A minibinder for TsaE, substitution by substitution

The target was the tRNA threonylcarbamoyladenosine biosynthesis protein TsaE from Bacteroidota, or possibly one domain of it, and the binder was a 76-residue helical miniprotein.

Target sequence: MRFTFQNDHWCYEAVTLADLPTLAAHILDHTEHQVNLLEAPMGSGKTTLCNALLESWGSEDRGSSPTFALIEEHYGPKGRFYHLDAYRLTSEVEAYDVGLEEYLEDECPMWIEWGEKVRSLLPYTVGVVYLAVTSSGQRNVHFYPSLSTQKIAWNYE

Starting design: QKSPSELELIQIQLKIAAQSEKHKTPEEMAAVREKILDKHGVPPEQQAELRAQVAPVEAYYLASPEEQERIERENQ

The predicted pose of the binder on its target:
């Protein structure tokens, strides 16, 4: 894995499974916002990357899950870390009922898979991790630490 | 005239991949992909590259459930 900073974002080239701990640590060291999105095609390794982020946070899960089933709360030496997988949400009403606004008031890091499902609830500016597949079948990762949600091209619009 | 930015190319790849989930025939997938490439003014070299990049995702959605499961196991 090689990584460079250019055009206001980090590029990580030729990422392998063995690189994930290093990649996750570097991403977490360069976050600028509470909310960060994971954007990737189905089957590309998005959940595996999310698990690497949790492990790099130093999570030894010491707390119970919150009462909101879709938001997972993790604890470690660095504090709390929230994970939302919005895949199963089917409406904005369900998204609102998840209670995302309450977690944002907490100001702990929040990582969201399937952020399009909750786009009306997102802050104006977020971090975004894009997982891209190369023509050779390898993975390239692009981390934008600070991206306006108006610059995000939503997949289902 | 203007070429898509690096961010726009990444987003175009993801959009083509996401739209492939909605269409279950090769003809429908190709038609949608080509419309997206044309709409965004993607130059010919970058079009060829994007087609190659999304081909594995398109093949995954066209595959049988058994083949999808096999592909998922091998990509772990």
């Amino acid at each position: 894995m090689r990584f460079t900073f250019q055009n206001d974002h980090w590029c990580y080239e030729a990422v392998t499974l063995a690189d994930l701990p290093t990649l996750a640590a570097h991403i977490l060291d360069h976050t600028e916002h509470q909310v960060n999105l994971l954007e990737a095609p189905m089957g590309s390794g998005k959940t595996t990357l999310c698990n690497a982020l949790l492990e790099s946070w130093g999570s030894e899960d010491r707390g119970s899950s919150p009462t909101f089933a879709l938001i997972e709360e993790h604890y470690g030496p660095k504090g709390r870390f929230y994970h939302l997988d919005a895949y199963r949400l089917t409406s904005e009403v369900e998204a609102y009922d998840v209670g995302l606004e309450e977690y944002l008031e907490d100001e702990c890091p929040m990582w969201i898979e399937w952020g399009e499902k909750v786009r009306s609830l997102l802050p104006y500016t977020v971090g975004v991790v894009y997982l891209a597949v190369t023509s050779s079948g390898q993975r390239n990762v692009h981390f934008y630490p600070s991206l306006s949600t108006q610059k995000i091209a939503w997949n289902y619009e | 005239q203007k070429s898509p930015s690096e961010l726009e190319l990444i987003q175009i790849q993801l959009k083509i991949a996401a739209q492939s989930e909605k269409h279950k025939t090769p003809e429908e997938m190709a038609a949608v992909r080509e419309k997206i490439l044309d709409k965004h003014g993607v130059p010919p070299e970058q079009q060829a590259e994007l087609r190659a990049q999304v081909a594995p995702v398109e093949a995954y959605y066209l595959a049988s459930p058994e083949e999808q499961e096999r592909i998922e196991r091998e990509n772990q």

The starting design lay against the target along its first helix. The binder's Leu7, Ile10, Gln11 and Leu14 gathered around Tyr130, on a target strand, while its Gln13 hydrogen-bonded to the backbone of target Val133. Farther along the helix, Ala17 rested on target Pro41, and binder residues Ala18, Gln19, Glu21 and Lys22 met the target loop carrying Asn155 and Tyr156.

All structures and binding outcomes described here were computed, and none was measured. Each trial altered the current lead, meaning the best design up to that point, and was compared with it.

Trial 1. Val57, in the binder's third helix, only grazed target Pro41. When Val57 to Leu was applied, predicted binding rose sharply. Leucine settled against the target's Pro41 and Val133, and binder Tyr61 gained a hydrogen bond to the backbone of target Met42. The longer side chain probably reached a hydrophobic patch that valine could not cover. This design became the current lead.

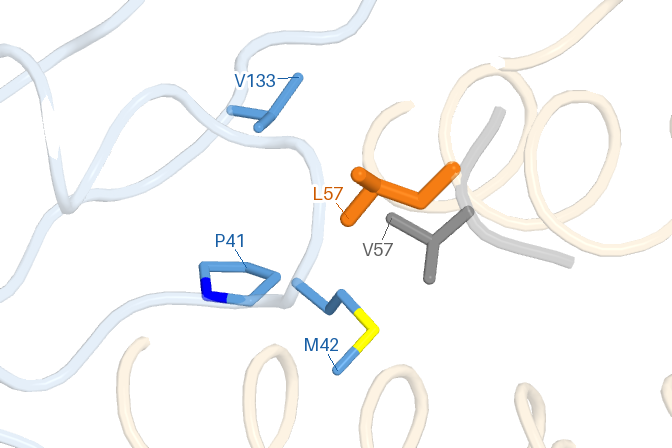
Val57 to Leu, with the old side chain in gray, the new one in orange, and target Pro41, Met42 and Val133 in blue. In every panel, a dashed line is a polar contact in that particular model; the text counts only contacts that most of the models share.

Trial 2. Binder Gln53, also in the third helix, rested on target Thr134. It seemed that Gln53 to Ile left predicted affinity lower. Isoleucine touched the target's Thr134 and Ser135, but these hydroxyl-bearing residues may have suited a polar neighbour better. Glutamine was kept.

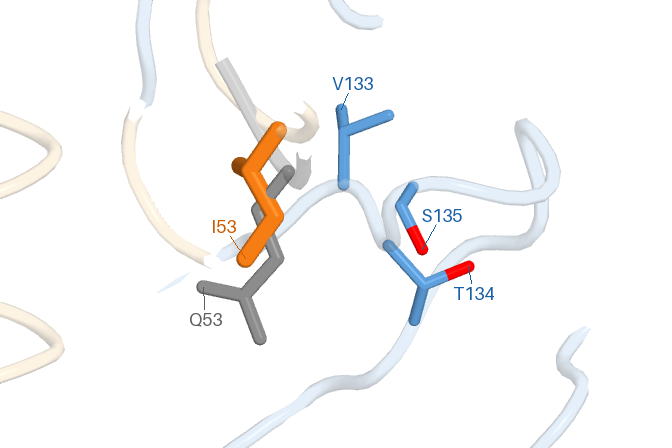
Gln53 to Ile, beside target Val133, Thr134 and Ser135.

Trial 3. Next came Ala48 to Glu, at a third-helix position with no lasting hold on the target. It made little difference to modelled binding. Glutamate found no steady partner either, which probably explained the result despite some added contacts elsewhere. The current lead stayed as it was.

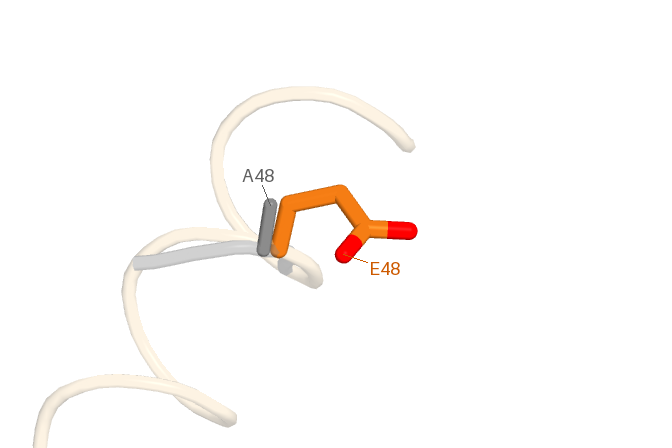
Ala48 to Glu, with no target residue near enough to be drawn.

Trial 4. Consider Gln13 to Trp together with Tyr61 to Leu. In the current lead, Gln13 touched target Ala132 and bonded to the Val133 backbone, while Tyr61, in the third helix, lay against target Met42 and bonded to its backbone. The pair greatly worsened predicted binding. Tryptophan lay on the target's Pro41 and Ala132 without the hydrogen bond, and leucine made no stable contact. Either loss could have mattered, and the pair was dropped.

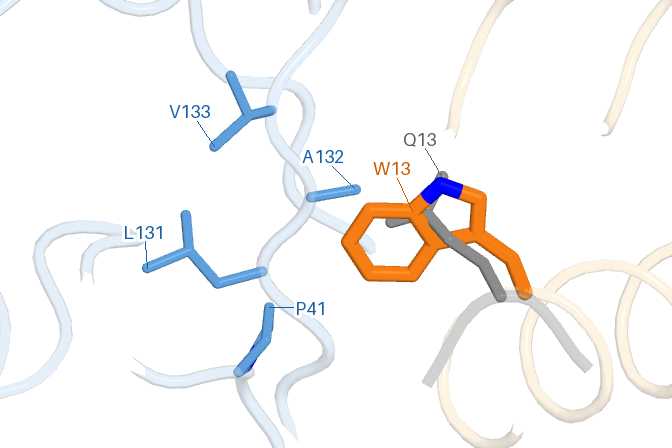
Gln13 to Trp, among target Pro41, Leu131, Ala132 and Val133.

Trial 5. The substitution was Ala18 to Ser, where the first helix met the target's Asn155 and Tyr156; the prediction classed it as roughly neutral for affinity. Serine kept the same partners, apparently small enough to fit but gaining nothing from its hydroxyl. Alanine stayed.

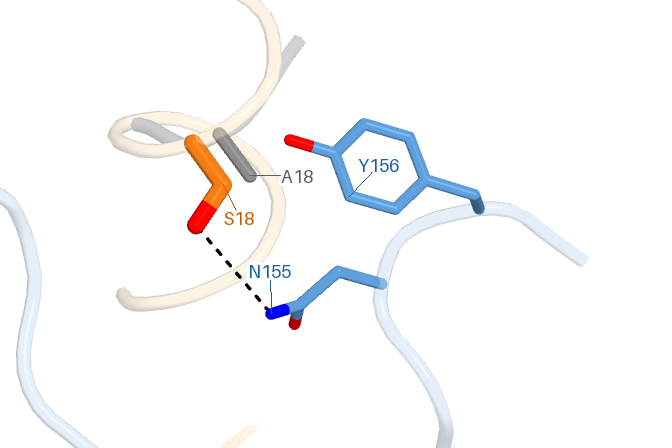
Ala18 to Ser, next to target Asn155 and Tyr156.

Trial 6. Binder Leu14 sat against the target's Glu39, Ala40, Pro41 and Tyr130, and Gln76, at the binder's C-terminus, hydrogen-bonded to target Thr48. When Leu14 to Val and Gln76 to Ile were applied together, predicted binding went up. Valine only brushed its surroundings, whereas isoleucine nestled among the target's Val15, Thr16, Leu17, Leu20, Leu131 and Arg139. That largely hydrophobic contact was a plausible source of the gain, but neither substitution was tested alone. Both entered the current lead.

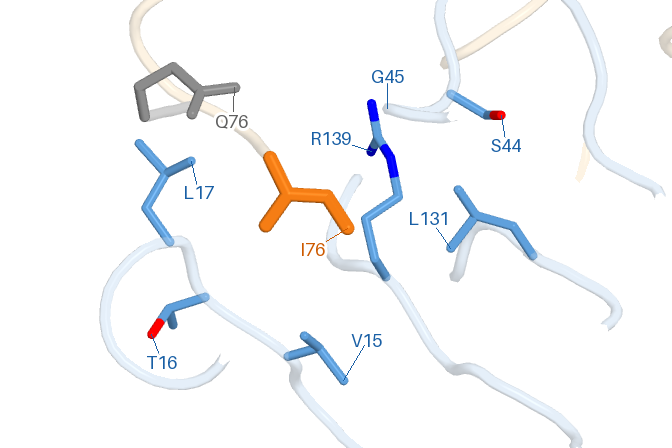
Gln76 to Ile, with the old binder laid onto the new pose, near target Val15, Thr16, Leu17, Leu131 and Arg139.

Trial 7. The binder's new Val14 made only glancing contact with the target's Glu39, Pro41, Tyr130, Leu131 and Asn155. Val14 to His appeared to leave computed affinity higher. Histidine pressed against Glu39, Pro41 and Tyr130 and hydrogen-bonded to the backbone of Leu131. Its ring probably filled the space while also satisfying a polar backbone group. This design became the current lead.

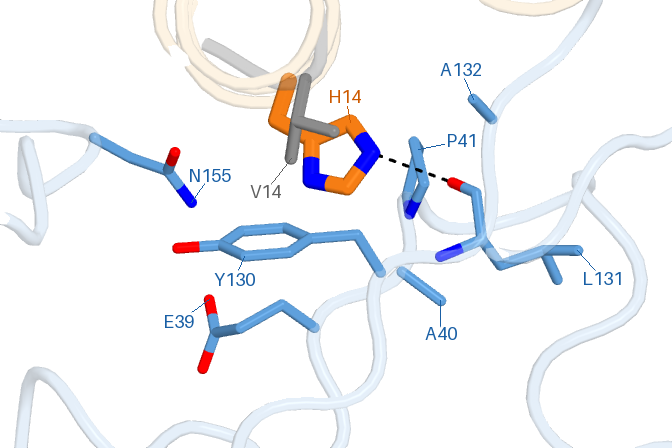
Val14 to His, surrounded by target Glu39, Pro41, Tyr130 and Leu131.

Trial 8. Take next Leu7 to Phe with Tyr60 to Arg. Leu7 lay on the target's Tyr130, Tyr144 and Leu147, and Tyr60, in the third helix, covered the target's Met42 and Gly43. The pair badly hurt predicted binding and was discarded. Phenylalanine kept leucine's partners, while arginine traded tyrosine's packing for a hydrogen bond to the Gly43 backbone. Hydrogen bonds from the binder's Glu6, Gln11 and Glu21 were lost, suggesting a disturbed first helix, though either substitution could have been responsible.

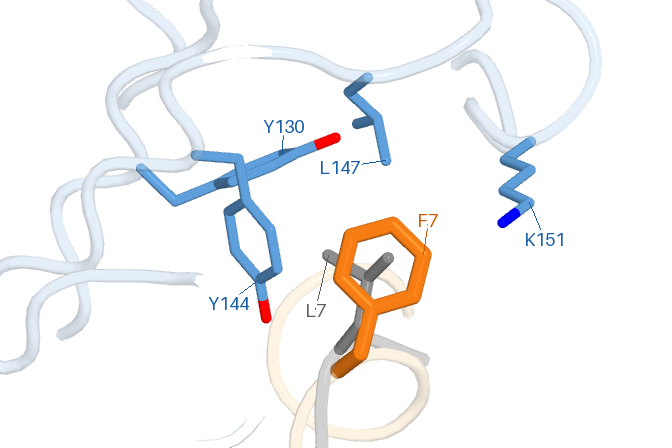
Leu7 to Phe, beside target Tyr130, Tyr144, Leu147 and Lys151.

Trial 9. Consider Gln13 to Ile with Tyr60 to Phe, replacing the residues that bonded to the target's Val133 backbone and covered its Met42 and Gly43, respectively. Together they made modelled binding far worse. Phenylalanine preserved tyrosine's contacts, but isoleucine had no steady partner. The missing hydrogen bond was a likely contributor, although this trial alone could not divide the blame. Neither was kept.

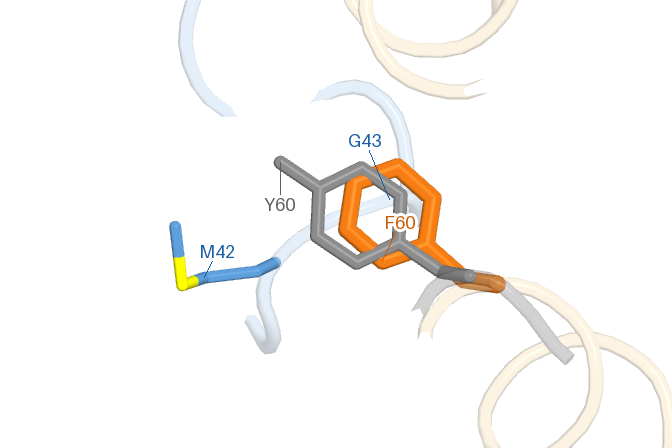
Tyr60 to Phe, next to target Met42 and Gly43.

Trial 10. The substitutions were Gln11 to Val and Lys15 to His, both in the first helix. Gln11 hydrogen-bonded to the target's Tyr130 and Lys151 backbone and touched its Ala153, while Lys15 leaned on target Asn155. The prediction classed the pair as affinity-reducing. Valine retained only Ala153, and histidine moved to target Tyr156, bonding to its backbone. That bond may not have made up for those glutamine had supplied, and the current lead stood.

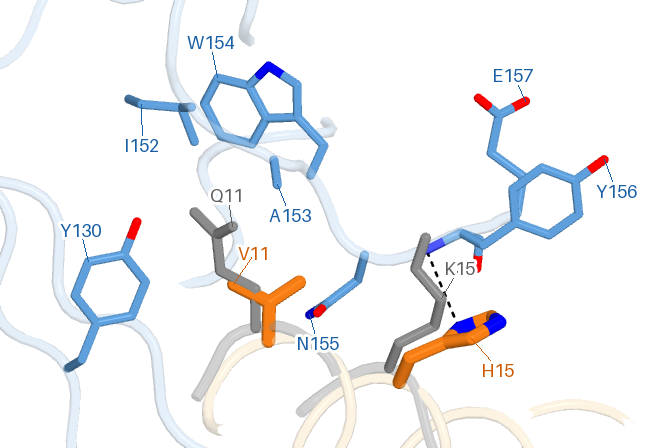
Gln11 to Val and Lys15 to His, with target Tyr130, Ala153, Asn155 and Tyr156.

Trial 11. Binder Ala18 sat against the target's Asn155 and Tyr156, its own backbone hydrogen-bonding to the latter. When Ala18 to Lys was applied, predicted binding went down. Lysine touched only Asn155, and the binder's Lys15 and Gln19 lost packing against the same loop. Since serine had been tolerated, the site probably had room for a small residue but not a long, charged one. Alanine was retained.

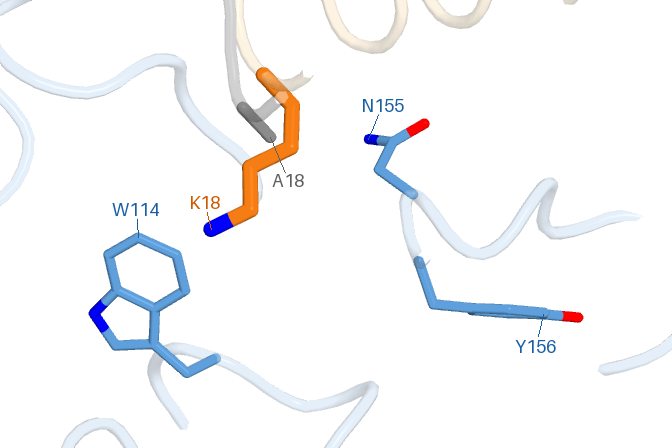
Ala18 to Lys, near target Trp114, Asn155 and Tyr156.

Trial 12. Binder Gln13 lay against target Val133 and bonded to its backbone. It seemed that Gln13 to Val left modelled affinity lower. Valine made no lasting contact, and binder Ile10 slipped off target Ala132. A short hydrocarbon side chain cannot form glutamine's hydrogen bond, which probably accounted for the decline. The substitution was set aside.

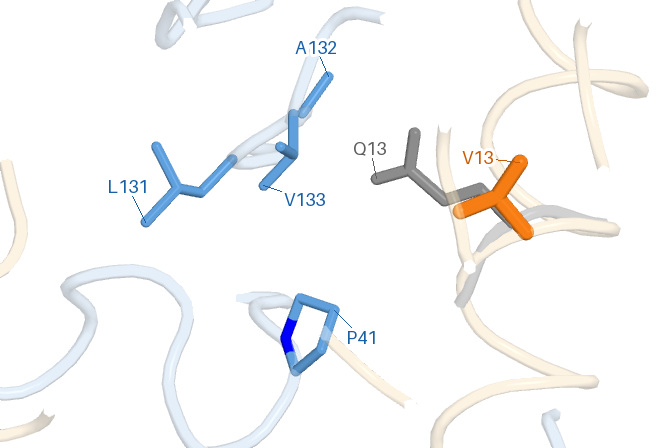
Gln13 to Val, with target Pro41, Leu131, Ala132 and Val133.

Trial 13. Next came Ile10 to Tyr, at a first-helix position resting on the target's Tyr130, Ala132 and His142. It hurt predicted binding severely and was not kept. Tyrosine added a hydrogen bond to His142 but lost Ala132, and binder Glu6 lost its bond to target His9. The ring was perhaps too bulky for a surface that isoleucine fitted closely, so a new hydrogen bond was no guarantee of improvement.

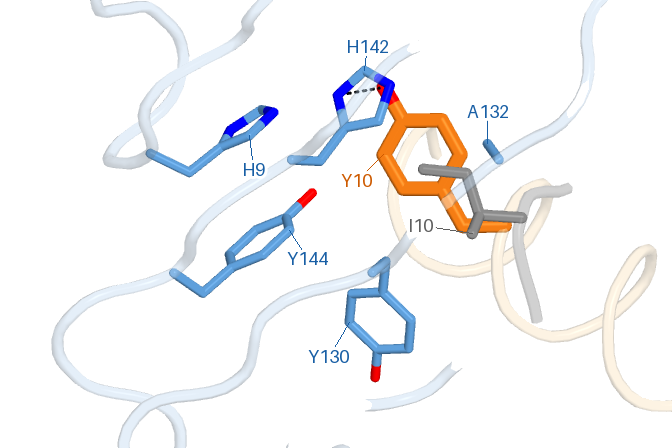
Ile10 to Tyr, among target His9, Tyr130, Ala132 and His142.

Trial 14. Consider Glu6 to Asn with Arg73 to Pro. Glu6, early in the first helix, bonded to target His9 and touched target His142, while Arg73, in the fourth helix, grazed target Thr48. The pair greatly worsened computed binding and was dropped. Asparagine only skimmed the target's Asn7 and Tyr144, proline scarcely reached its Leu17, and binder Gln13 lost its bond to the target backbone. Losing glutamate's contacts may have loosened the first helix, and proline may have distorted the fourth, but the effects were not separated.

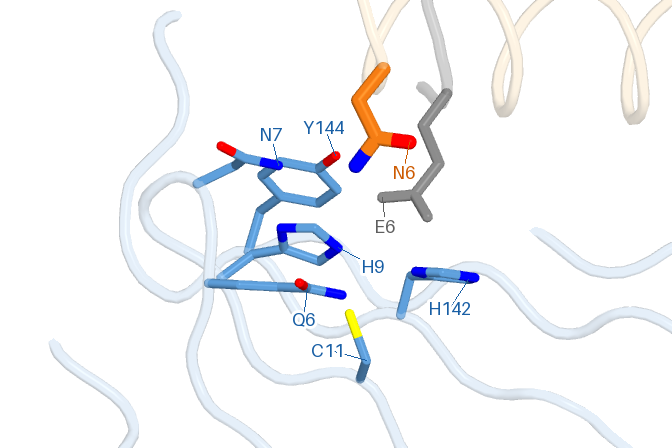
Glu6 to Asn, near target Asn7, His9, His142 and Tyr144.

Trial 15. The substitution was Gln13 to Ile, this time alone, replacing the binder's link to the backbone of target Val133; the prediction classed it as affinity-reducing. Like valine, isoleucine found no steady contact, again pointing to the lost hydrogen bond. The drop was smaller than in trial 9, suggesting that Tyr60 to Phe had added a cost there, which its unchanged contacts did not explain. Glutamine stayed.

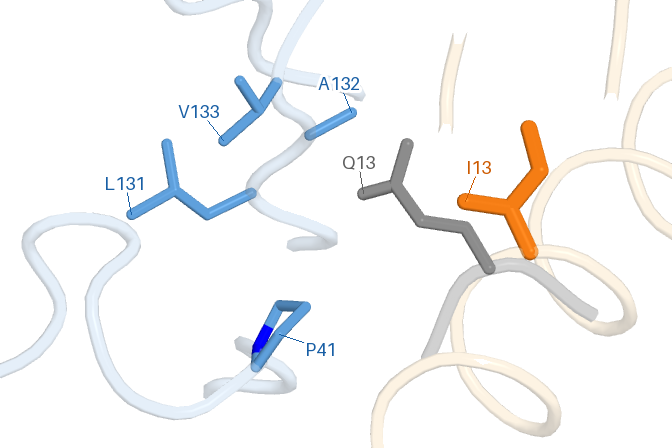
Gln13 to Ile, beside target Pro41, Leu131, Ala132 and Val133.

Trial 16. Binder His14 lay against the target's Glu39, Pro41 and Tyr130 and bonded to its Leu131 backbone. When His14 to Phe was applied, predicted binding fell. Phenylalanine touched all of these and target Ala40 as well, but could not make the hydrogen bond. Broader packing apparently did not replace that polar contact, and histidine was kept.

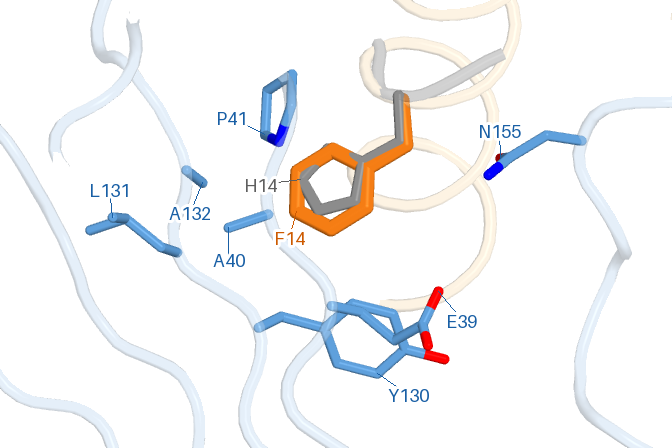
His14 to Phe, surrounded by target Glu39, Ala40, Pro41, Tyr130 and Leu131.

Trial 17. Binder Gln13 still held the backbone of target Val133 in the current lead. Gln13 to Leu appeared to leave predicted affinity far lower. Leucine merely brushed target Ala132, and the binder's Glu6 and Glu21 lost their hydrogen bonds. Although close to glutamine in size, leucine lacks the amide that this site seemed to need. The contacts did not explain why it fared worse than valine or isoleucine. It was not adopted.

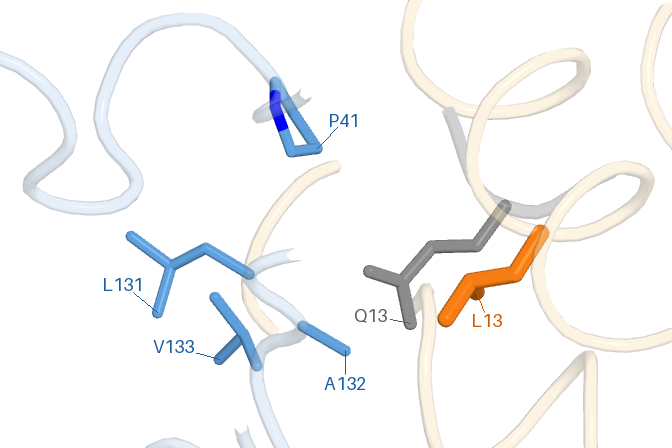
Gln13 to Leu, near target Pro41, Leu131, Ala132 and Val133.

Trial 18. Take next Pro56 to Leu, at a third-helix position in faint contact with target Val133. It left modelled binding about the same. Leucine only grazed target Gly137, and binder Glu49 gained a hydrogen bond to target Ser135 while binder Glu21 lost its bond to target Tyr87. The position was probably too peripheral to matter much, and the current lead stood.

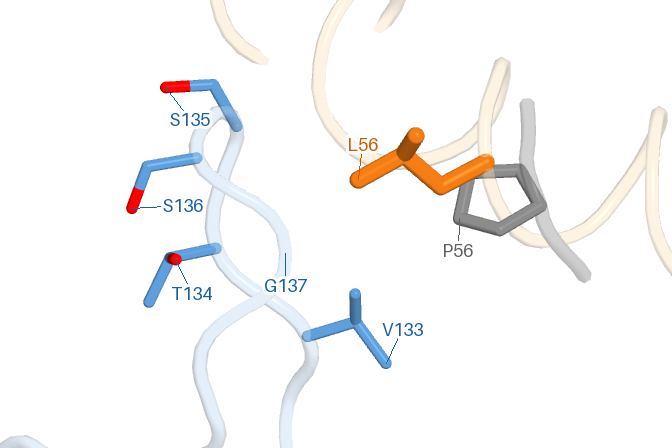
Pro56 to Leu, alongside target Val133, Thr134, Ser135 and Gly137.

The best design overall came from trial 7. It differed from the start by Leu14 to His, Val57 to Leu and Gln76 to Ile. It was predicted to bind far better than the starting design, and its interface was modelled with confidence.

Final design: QKSPSELELIQIQHKIAAQSEKHKTPEEMAAVREKILDKHGVPPEQQAELRAQVAPLEAYYLASPEEQERIERENI

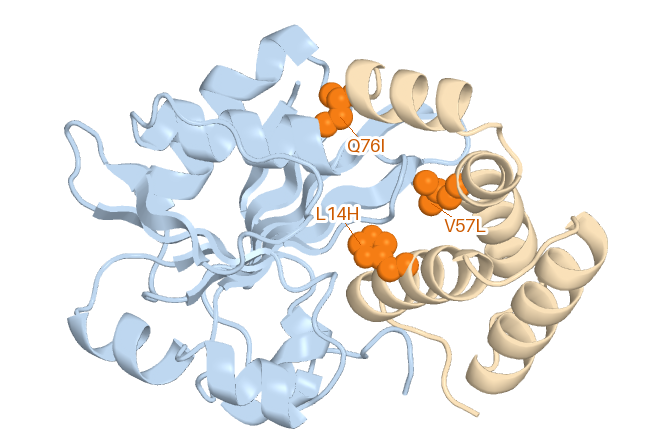
The whole final complex, with the target in pale blue, the binder in pale orange and the side chains that differ from the start as orange spheres.

Against this target, the predictions favored a first helix that combined close packing with hydrogen bonds to the target's backbone. Binder position 13 did best with glutamine, bonded to target Val133, and position 14 with histidine, bonded to target Leu131. Position 10 preferred isoleucine to a bulky tyrosine, and position 18 needed a small residue such as alanine or serine. The binder's Glu6, Leu7 and Gln11 also appeared worth keeping, although each was changed only as part of a pair.

Beyond that helix, the predictions favored leucine at binder position 57, reaching the target's Pro41 and Val133, and glutamine over isoleucine at 53. Paired trials gave less direct support for tyrosines at 60 and 61, over target Met42, and for isoleucine at 76, which ended up against the target's Thr16 and Leu20. Substitutions at the outlying binder positions 48 and 56 offered little. Above all, the predictions argued against crowding snug positions and against trading a hydrogen-bonding side chain on the first helix for a hydrophobic one, even when the replacement touched more of the target.